Q: The target is a DUF1934 domain-containing protein from Holdemania: MISKPKQVRVVRTDLNTGQTECLCECACEVAGGNQLFYTETGPDRCPVRVEIQSQSITIQRQGEAVTTMFLVLHQRSVSRIQTEFGVFEIGNLTTLLEQTEDCWRVAYEIGEPGQPSDRFQIEWFFKEAEA

The starting nanobody, numbered sequentially rather than by an antibody scheme, is: EVQLVESGGGLVQPGGSLRLSCAASGFDFDDSLMSWVRQAPGKGLEWVATILPPSGSTYYVDSVKGRFTISRDNAKKSLYLQMNSLRAEDTAVYYCARIPSDILGFSSDSASSHRGQGTLVTVSS

Predicted complex (target, then binder):
């Protein structure tokens, strides 16, 4: 199946502070309506793969460390971090997952219950590639 | 420049204790995911423990759970590993490691992982 070419703007918000950061604005490919592929712009050029389902989203980012976030709506899950120093898992809790034609959105906490947690939101805003 | 300097290693008998320290500079330590990793003689690197910023959750490899405690002091820009009930298989060079903070959604001033030169822990009768 041939996916349609698109552009994506990727925005992360620190939900504890309200600070927002654009992670990239770049060409992307969406396959089967639920699989997203792009390479982040900038010096690191990290490939990113996202698979969204009705109740879950998986995000794999291939930086120096390879991070795979398994996010399941309203459930605790894990993020797997593969580094040159070894592999470990860090807990997460997904609090929001939304998919529309123009936007995918996930909010989550990082850490374990009973500890102060970092809270983030990632949004993927899609538009058709020009010409 | 990023600097990580480990200290506190030495020779200890089985069942003994050691406290490792790591002095950090040249990066935003308070917003960095920090880990201890070790390398036993003739083996590859093994992840030991991780602590989330700024003083978040801790994680341990199964072989050290209940015996080792990772902690941090952000005011002193220091990372610690308290090692109790040491065993011969804990013999290794221990490294303090910084993992880029963008891995889990944290903003980062650097994409590179770093480690110090290590401190040797020898557990022997």
């Amino acid at each position: 199946m041939i996916s349609k070419p698109k552009q994506v703007r990727v925005v992360r918000t620190d939900l504890n502070t309200g600070q927002t950061e654009c992670l990239c604005e770049c060409a992307c490919e969406v396959a089967g309506g639920n699989q997203l592929f792009y390479t982040e712009t900038g010096p690191d050029r990290c490939p990113v793969r996202v698979e969204i389902q009705s109740q879950s989203i998986t995000i794999q980012r291939q930086g120096e460390a390879v991070t795979t976030m398994f996010l399941v709506l309203h459930q605790r899950s894990v993020s797997r971090i593969q580094t040159e120093f070894g592999v470990f898992e860090i807990g997460n809790l997904t609090t929001l997952l939304e998919q529309t034609e123009d936007c995918w959105r996930v909010a989550y906490e990082i850490g374990e219950p009973g500890q102060p947690s970092d809270r983030f939101q990632i949004e993927w805003f899609f538009k058709e590639a020009e010409a | 420049e990023v600097q990580l300097v480990e200290s506190g290693g030495g020779l200890v008998q089985p069942g003994g204790s050691l406290r490792l320290s790591c002095a950090a500079s040249g990066f935003d330590f308070d917003d960095s995911l920090m880990s201890w990793v070790r390398q036993a003689p003739g083996k590859g690197l093994e992840w030991v423990a991780t602590i989330l910023p700024p003083s978040g959750s801790t994680y341990y490899v199964d072989s050290v759970k209940g015996r080792f405690t990772i902690s941090r002091d952000n005011a002193k820009k220091s990372l610690y590993l308290q090692m109790n009930s040491l065993r011969a298989e804990d013999t290794a060079v221990y490294y303090c490691a910084r993992i880029p903070s963008d891995i889990l959604g944290f903003s980062s001033d650097s994409a590179s992982s770093h480690r110090g030169q290590g401190t040797l822990v020898t557990v022997s009768s």

Where do they meet?

A: Every structure and outcome here comes from prediction, with no binding measured. The binder's framework surrounds target Phe85, while its Leu33, Trp47, Thr50 and Ile99 meet target Phe88. CDR2 covers target Ile90, Ile110 and Glu112, and CDR3 reaches target Arg61, Glu64, Ile81 and Phe120.

Q: With that as the reference, what does p.Ile103Ser/p.Phe106Glu do in CDR3?

A: It is predicted to be damaging. Ile103 rests against target Thr67 and Ile81, and Phe106 against target Asp118 and Phe120. Their polar replacements only graze the surface, probably sacrificing hydrophobic burial.

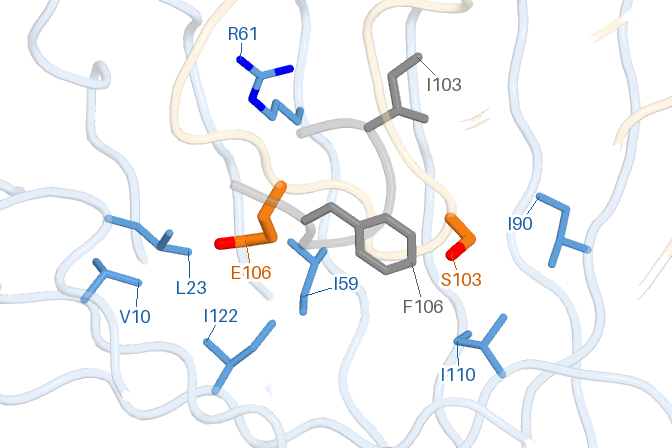
Mutations p.Ile103Ser/p.Phe106Glu near target Ile59, Arg61 and Ile110, with the old binder overlaid on the new pose, old side chains gray, new ones orange and target residues blue. Only one of the repeated predictions is pictured each time, with dashes for its possible hydrogen bonds; the description keeps to bonds found in a majority of the models.

Q: And p.Leu52Tyr/p.Ser57His in CDR2?

A: Expect reduced affinity. Tyr52 keeps leucine's contacts with target Ile90 and Ile110. His57 adds a hydrogen bond to the backbone of target Pro116 but stops packing against target Glu112. The larger rings may fit less comfortably.

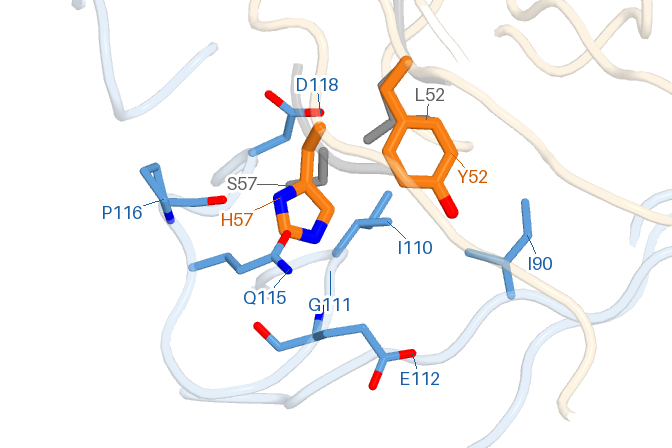
Mutations p.Leu52Tyr/p.Ser57His, overlaid near target Ile90, Glu112 and Pro116.

Q: What about p.Ser35Thr/p.Thr50Glu, in CDR1 and CDR2?

A: The pair is predicted to be damaging. Both new side chains lie against target Phe88. Placing a carboxylate beside that nonpolar ring may cost more than Thr35's closer contact returns.

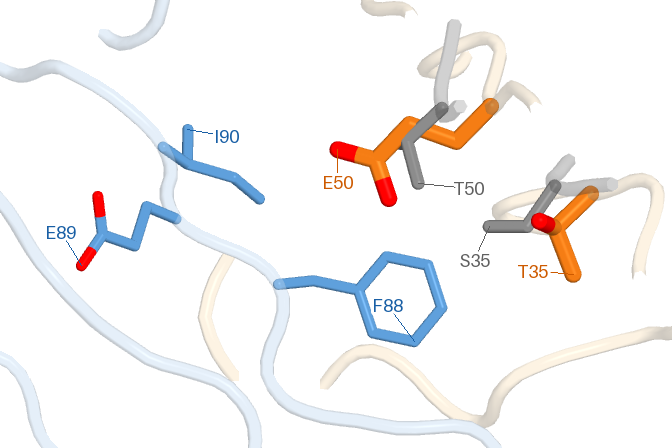
Mutations p.Ser35Thr/p.Thr50Glu beside target Phe88.

Q: How does p.Tyr59Leu/p.Gly105Glu, in CDR2 and CDR3, fare?

A: It is expected to reduce affinity. Leu59 still meets target Ile90, but cannot make tyrosine's hydrogen bonds to target Glu112 and the Gly91 backbone. Binder Glu105 merely brushes target Arg12.

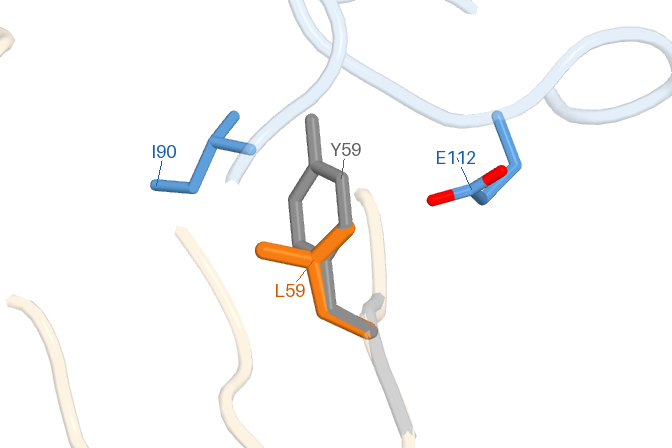
Mutation p.Tyr59Leu, overlaid near target Ile90 and Glu112.

Q: And p.Ser57Ile/p.Ser107Gly, in the same loops?

A: This candidate is predicted to be severely damaging. Ile57 trades serine's contacts with target Gly111 and Glu112, including a hydrogen bond, for target Ser117. Binder Leu52 loses target Ile90 and Ile110, suggesting that CDR2 is unseated. Gly107 gives up only a faint contact with target Arg12.

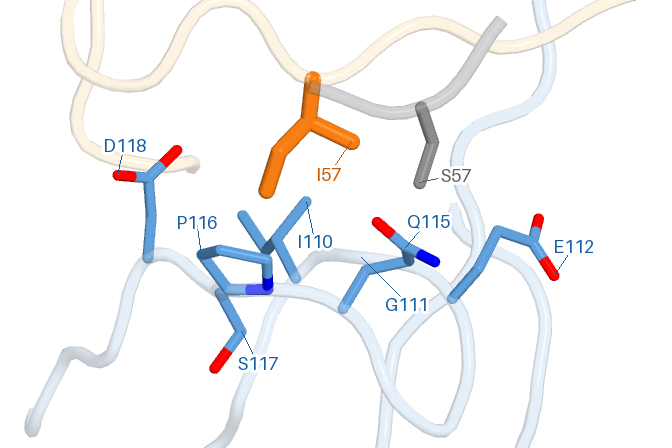
Mutation p.Ser57Ile near target Gly111, Glu112 and Ser117.

Q: What if the pairing is p.Ser57Ile/p.Gly105Gln?

A: Affinity is expected to fall. Gln105 gains a backbone hydrogen bond with target Arg12, but Ile57 again forfeits the bond to target Glu112, and binder Leu52 loses target Ile110. Position 57 seems to suit a small, polar residue.

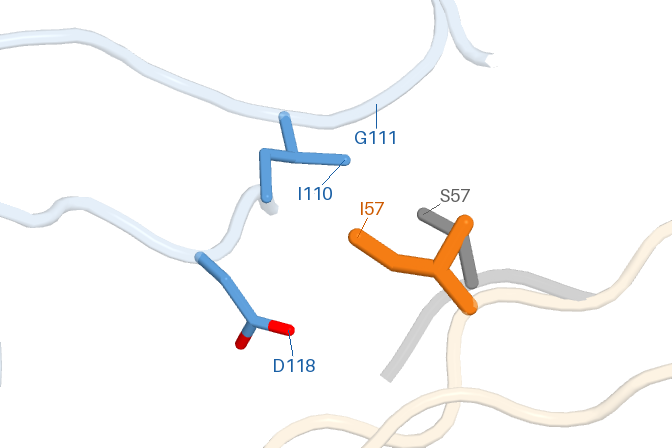
Mutation p.Ser57Ile, overlaid near target Ile110, Gly111 and Asp118.

Q: What does p.Pro54Gly/p.Ser113Asn do, in CDR2 and CDR3?

A: It is predicted to be advantageous and becomes the reference. Asn113 preserves serine's contacts with target Glu64 and Phe85. Gly54 hardly touches the target, but neighboring Ser55 now meets target Ser117 and hydrogen-bonds to target Asp118. Removing proline may let the loop settle, though neither mutation is tested alone.

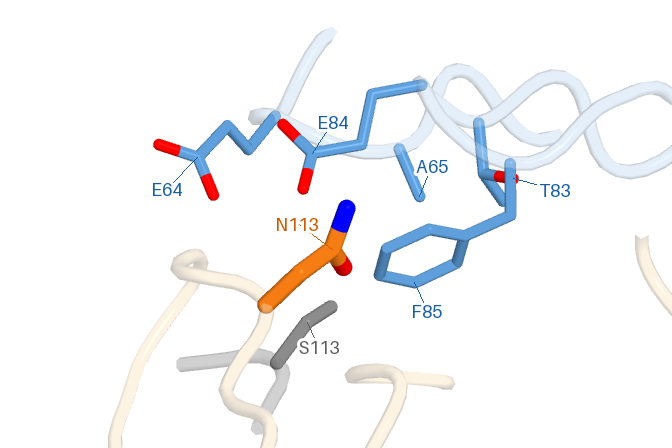
Mutation p.Ser113Asn beside target Glu64 and Phe85.

Q: And p.Leu52His/p.Ser55Asp in CDR2?

A: It is predicted to be highly damaging, with a pose too uncertain to read contacts from. Plausibly, histidine suits target Ile90 and Ile110 less than leucine does, and aspartate repels target Asp118, serine's former partner.

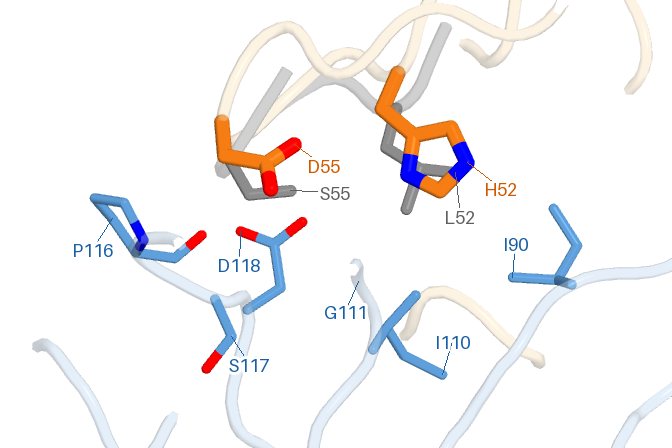
Mutations p.Leu52His/p.Ser55Asp with target Ile90, Ile110 and Asp118.

Q: How about p.Tyr59Trp/p.Asp102Phe, in CDR2 and CDR3?

A: Reduced affinity is expected. Trp59 retains target Ile90 without tyrosine's hydrogen bonds. Phe102 stays against target Arg61 but loses aspartate's salt bridge there and its backbone bond with target Arg12.

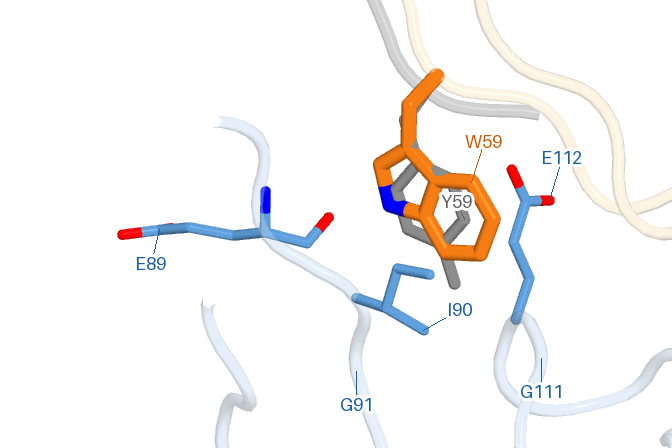
Mutation p.Tyr59Trp near target Ile90, Gly91 and Glu112.

Q: And p.Gly105Leu/p.Asn113His in CDR3?

A: The prediction is that it is damaging. His113 makes broader contact, including target Ala65 and Glu84, while Leu105 only skims the surface. Binder Ser55 loses target Ser117 and a hydrogen bond to target Asp118, but the contacts offer no clear cause.

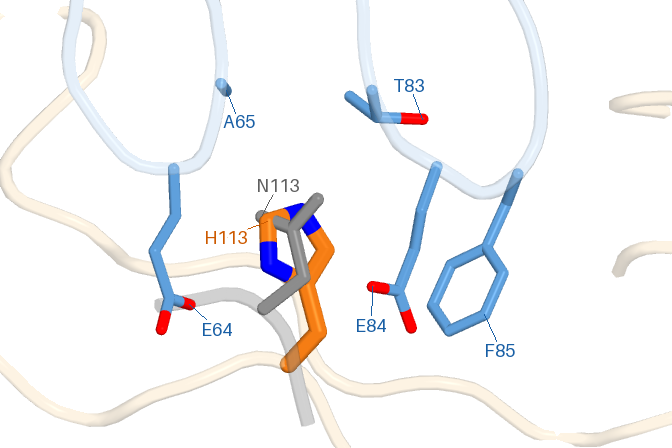
Mutation p.Asn113His among target Glu64, Ala65, Glu84 and Phe85.

Q: What happens with p.Tyr59Trp/p.Ser112Lys?

A: It is expected to reduce affinity. In CDR3, Lys112 lies against target Glu64, which serine scarcely reaches. However, Trp59 again lacks tyrosine's hydrogen bonds, and in both tryptophan candidates binder Leu52 loses target Ile90, perhaps through crowding.

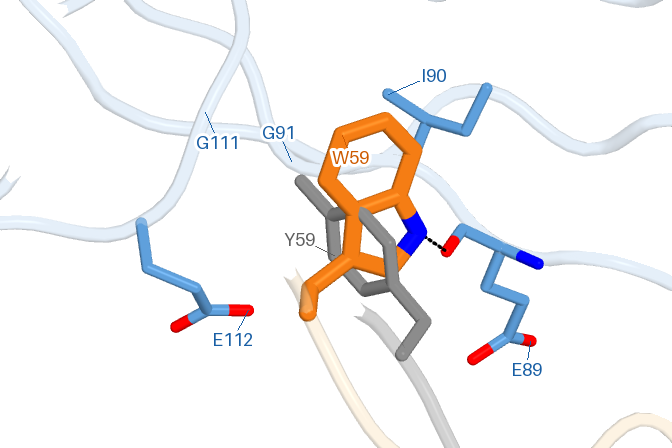
Mutation p.Tyr59Trp beside target Ile90, Gly91 and Glu112.

Q: And with p.Asp102Lys/p.Ser112Lys?

A: This candidate is expected to enhance affinity and becomes the reference. Asp102 pairs with target Arg61 but sits near acidic target Glu40. Lys102 instead forms a salt bridge with target Asp44 and touches target Leu23, so a positive charge may suit this spot despite the nearby arginine. Lys112 again meets target Glu64, and binder Leu104 gains a backbone hydrogen bond with target Tyr108. Either lysine could contribute.

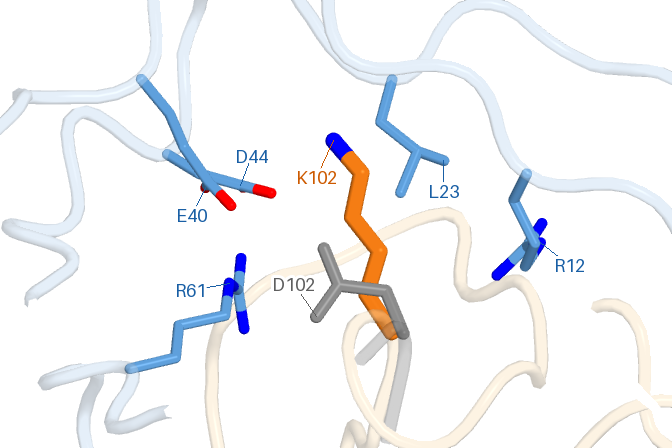
Mutation p.Asp102Lys among target Leu23, Glu40, Asp44 and Arg61.

Q: What about p.Leu104Trp/p.Lys112Tyr, also in CDR3?

A: A large drop in affinity is predicted. Trp104 keeps target Thr67, Met69 and Ile81 and extends to target Ile90, which binder Leu52 loses. Binder Tyr59 also loses its hydrogen bond to target Glu112, so the bulky ring may disturb CDR2. Tyr112 still touches target Glu64, but without a complementary charge.

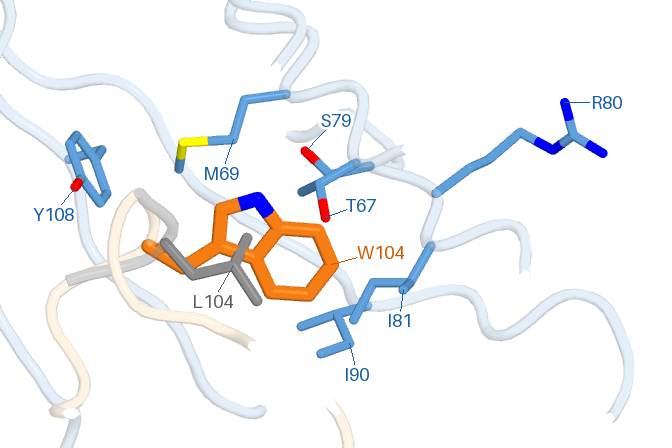
Mutation p.Leu104Trp near target Met69, Ile81 and Ile90.

Q: How does p.Ile103Leu/p.Phe106Tyr compare?

A: It is predicted to be advantageous and is carried forward as the reference. Leu103 keeps most of isoleucine's contacts, including target Ile59, Thr67 and Met69. Tyr106 preserves the ring's packing against target Ile110 and Phe120, adding a hydrogen bond to target Asp118 and a backbone bond with target Arg12. Together they seem to refine the fit without sacrificing hydrophobic contact.

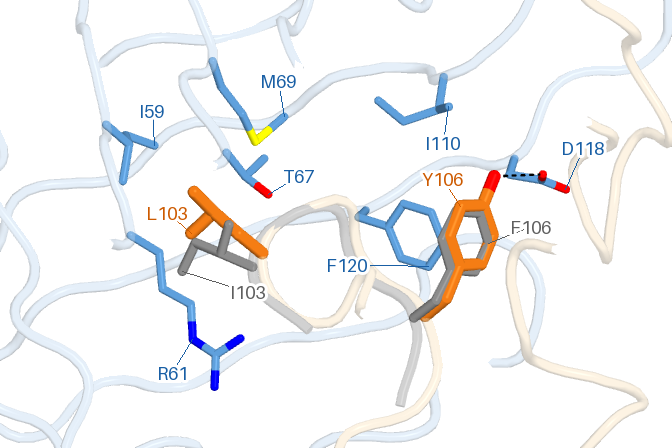
Mutations p.Ile103Leu/p.Phe106Tyr near target Ile59, Met69, Asp118 and Phe120.

Q: And p.Ser35Trp/p.Leu103Trp?

A: That is predicted to be damaging. Both rings touch more of the target, Trp35 around Phe85 and Phe88, and Trp103 out to target Val10 and Trp124. Yet position 103 loses its backbone bond with target Tyr108, and binder Tyr59 loses its hydrogen bonds. The bulk probably displaces useful contacts.

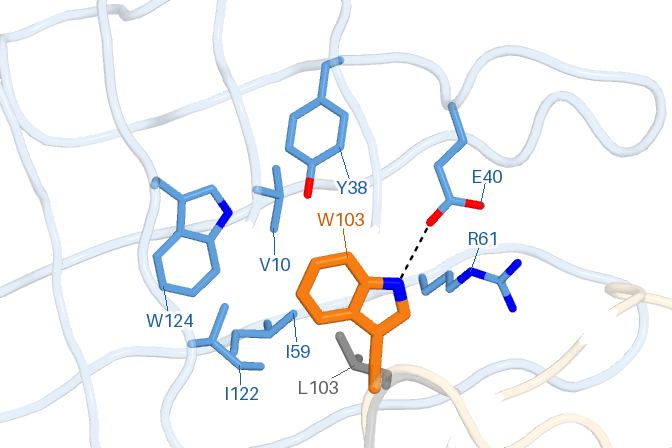
Mutation p.Leu103Trp among target Val10, Tyr38, Glu40 and Trp124.

Q: What does p.Thr50Gly/p.Ser55Asn do in CDR2?

A: It is expected to reduce affinity. Asn55 keeps the bonds to target Asp118 and adds one to the backbone of target Ile110. But Gly50 has no side chain to cover target Phe88, and binder Tyr59 loses its bond to target Gly91, losses that may outweigh the gain.

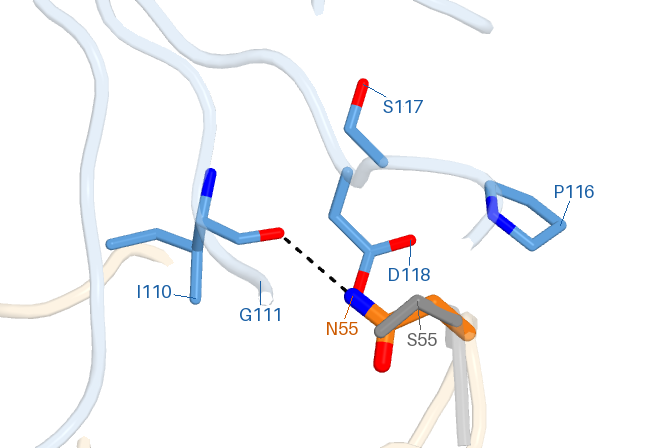
Mutation p.Ser55Asn near target Ile110 and Asp118.

Q: Which design comes out best overall?

A: The one carrying p.Pro54Gly/p.Asp102Lys/p.Ile103Leu/p.Phe106Tyr/p.Ser112Lys/p.Ser113Asn, a combination predicted to be strongly advantageous over the start, with a confidently modelled interface: EVQLVESGGGLVQPGGSLRLSCAASGFDFDDSLMSWVRQAPGKGLEWVATILPGSGSTYYVDSVKGRFTISRDNAKKSLYLQMNSLRAEDTAVYYCARIPSKLLGYSSDSAKNHRGQGTLVTVSS

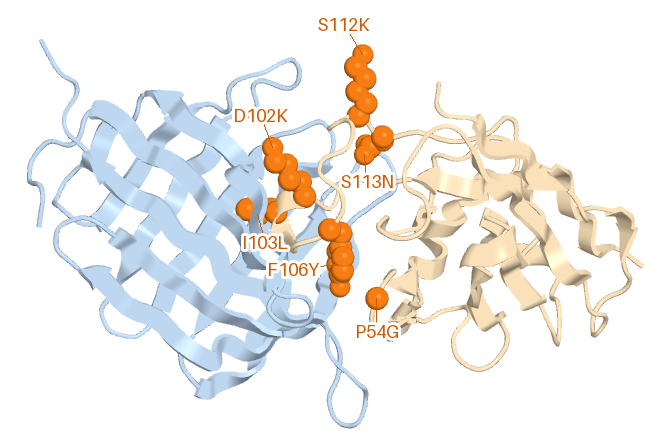
The final complex, with the target pale blue, the binder pale orange and side chains differing from the start as orange spheres.

Q: So what does this target want from a binder?

A: The predictions favor hydrophobic cover for target Phe85 and Phe88, from binder Leu33, Val37, Leu45, Trp47 and Ile99, helped by Thr50. In CDR2, they favor Leu52 against target Ile90, flexible Gly54, small polar serines at 55 and 57, and Tyr59 bonding to target Gly91 and Glu112.

In CDR3, they favor Lys102 near target Glu40 and Asp44, aliphatic residues at 103 and 104 over target Thr67 and Met69, glycine at 105, and Tyr106 against target Asp118 and Phe120. Binder Lys112 and Asn113 meet target Glu64.

Because mutations come in pairs, individual preferences remain inferences. Still, the predictions argue against replacing binder Tyr59, putting acidic residues against the target's hydrophobic patches, or adding tryptophans whose extra contacts come at the expense of existing hydrogen bonds.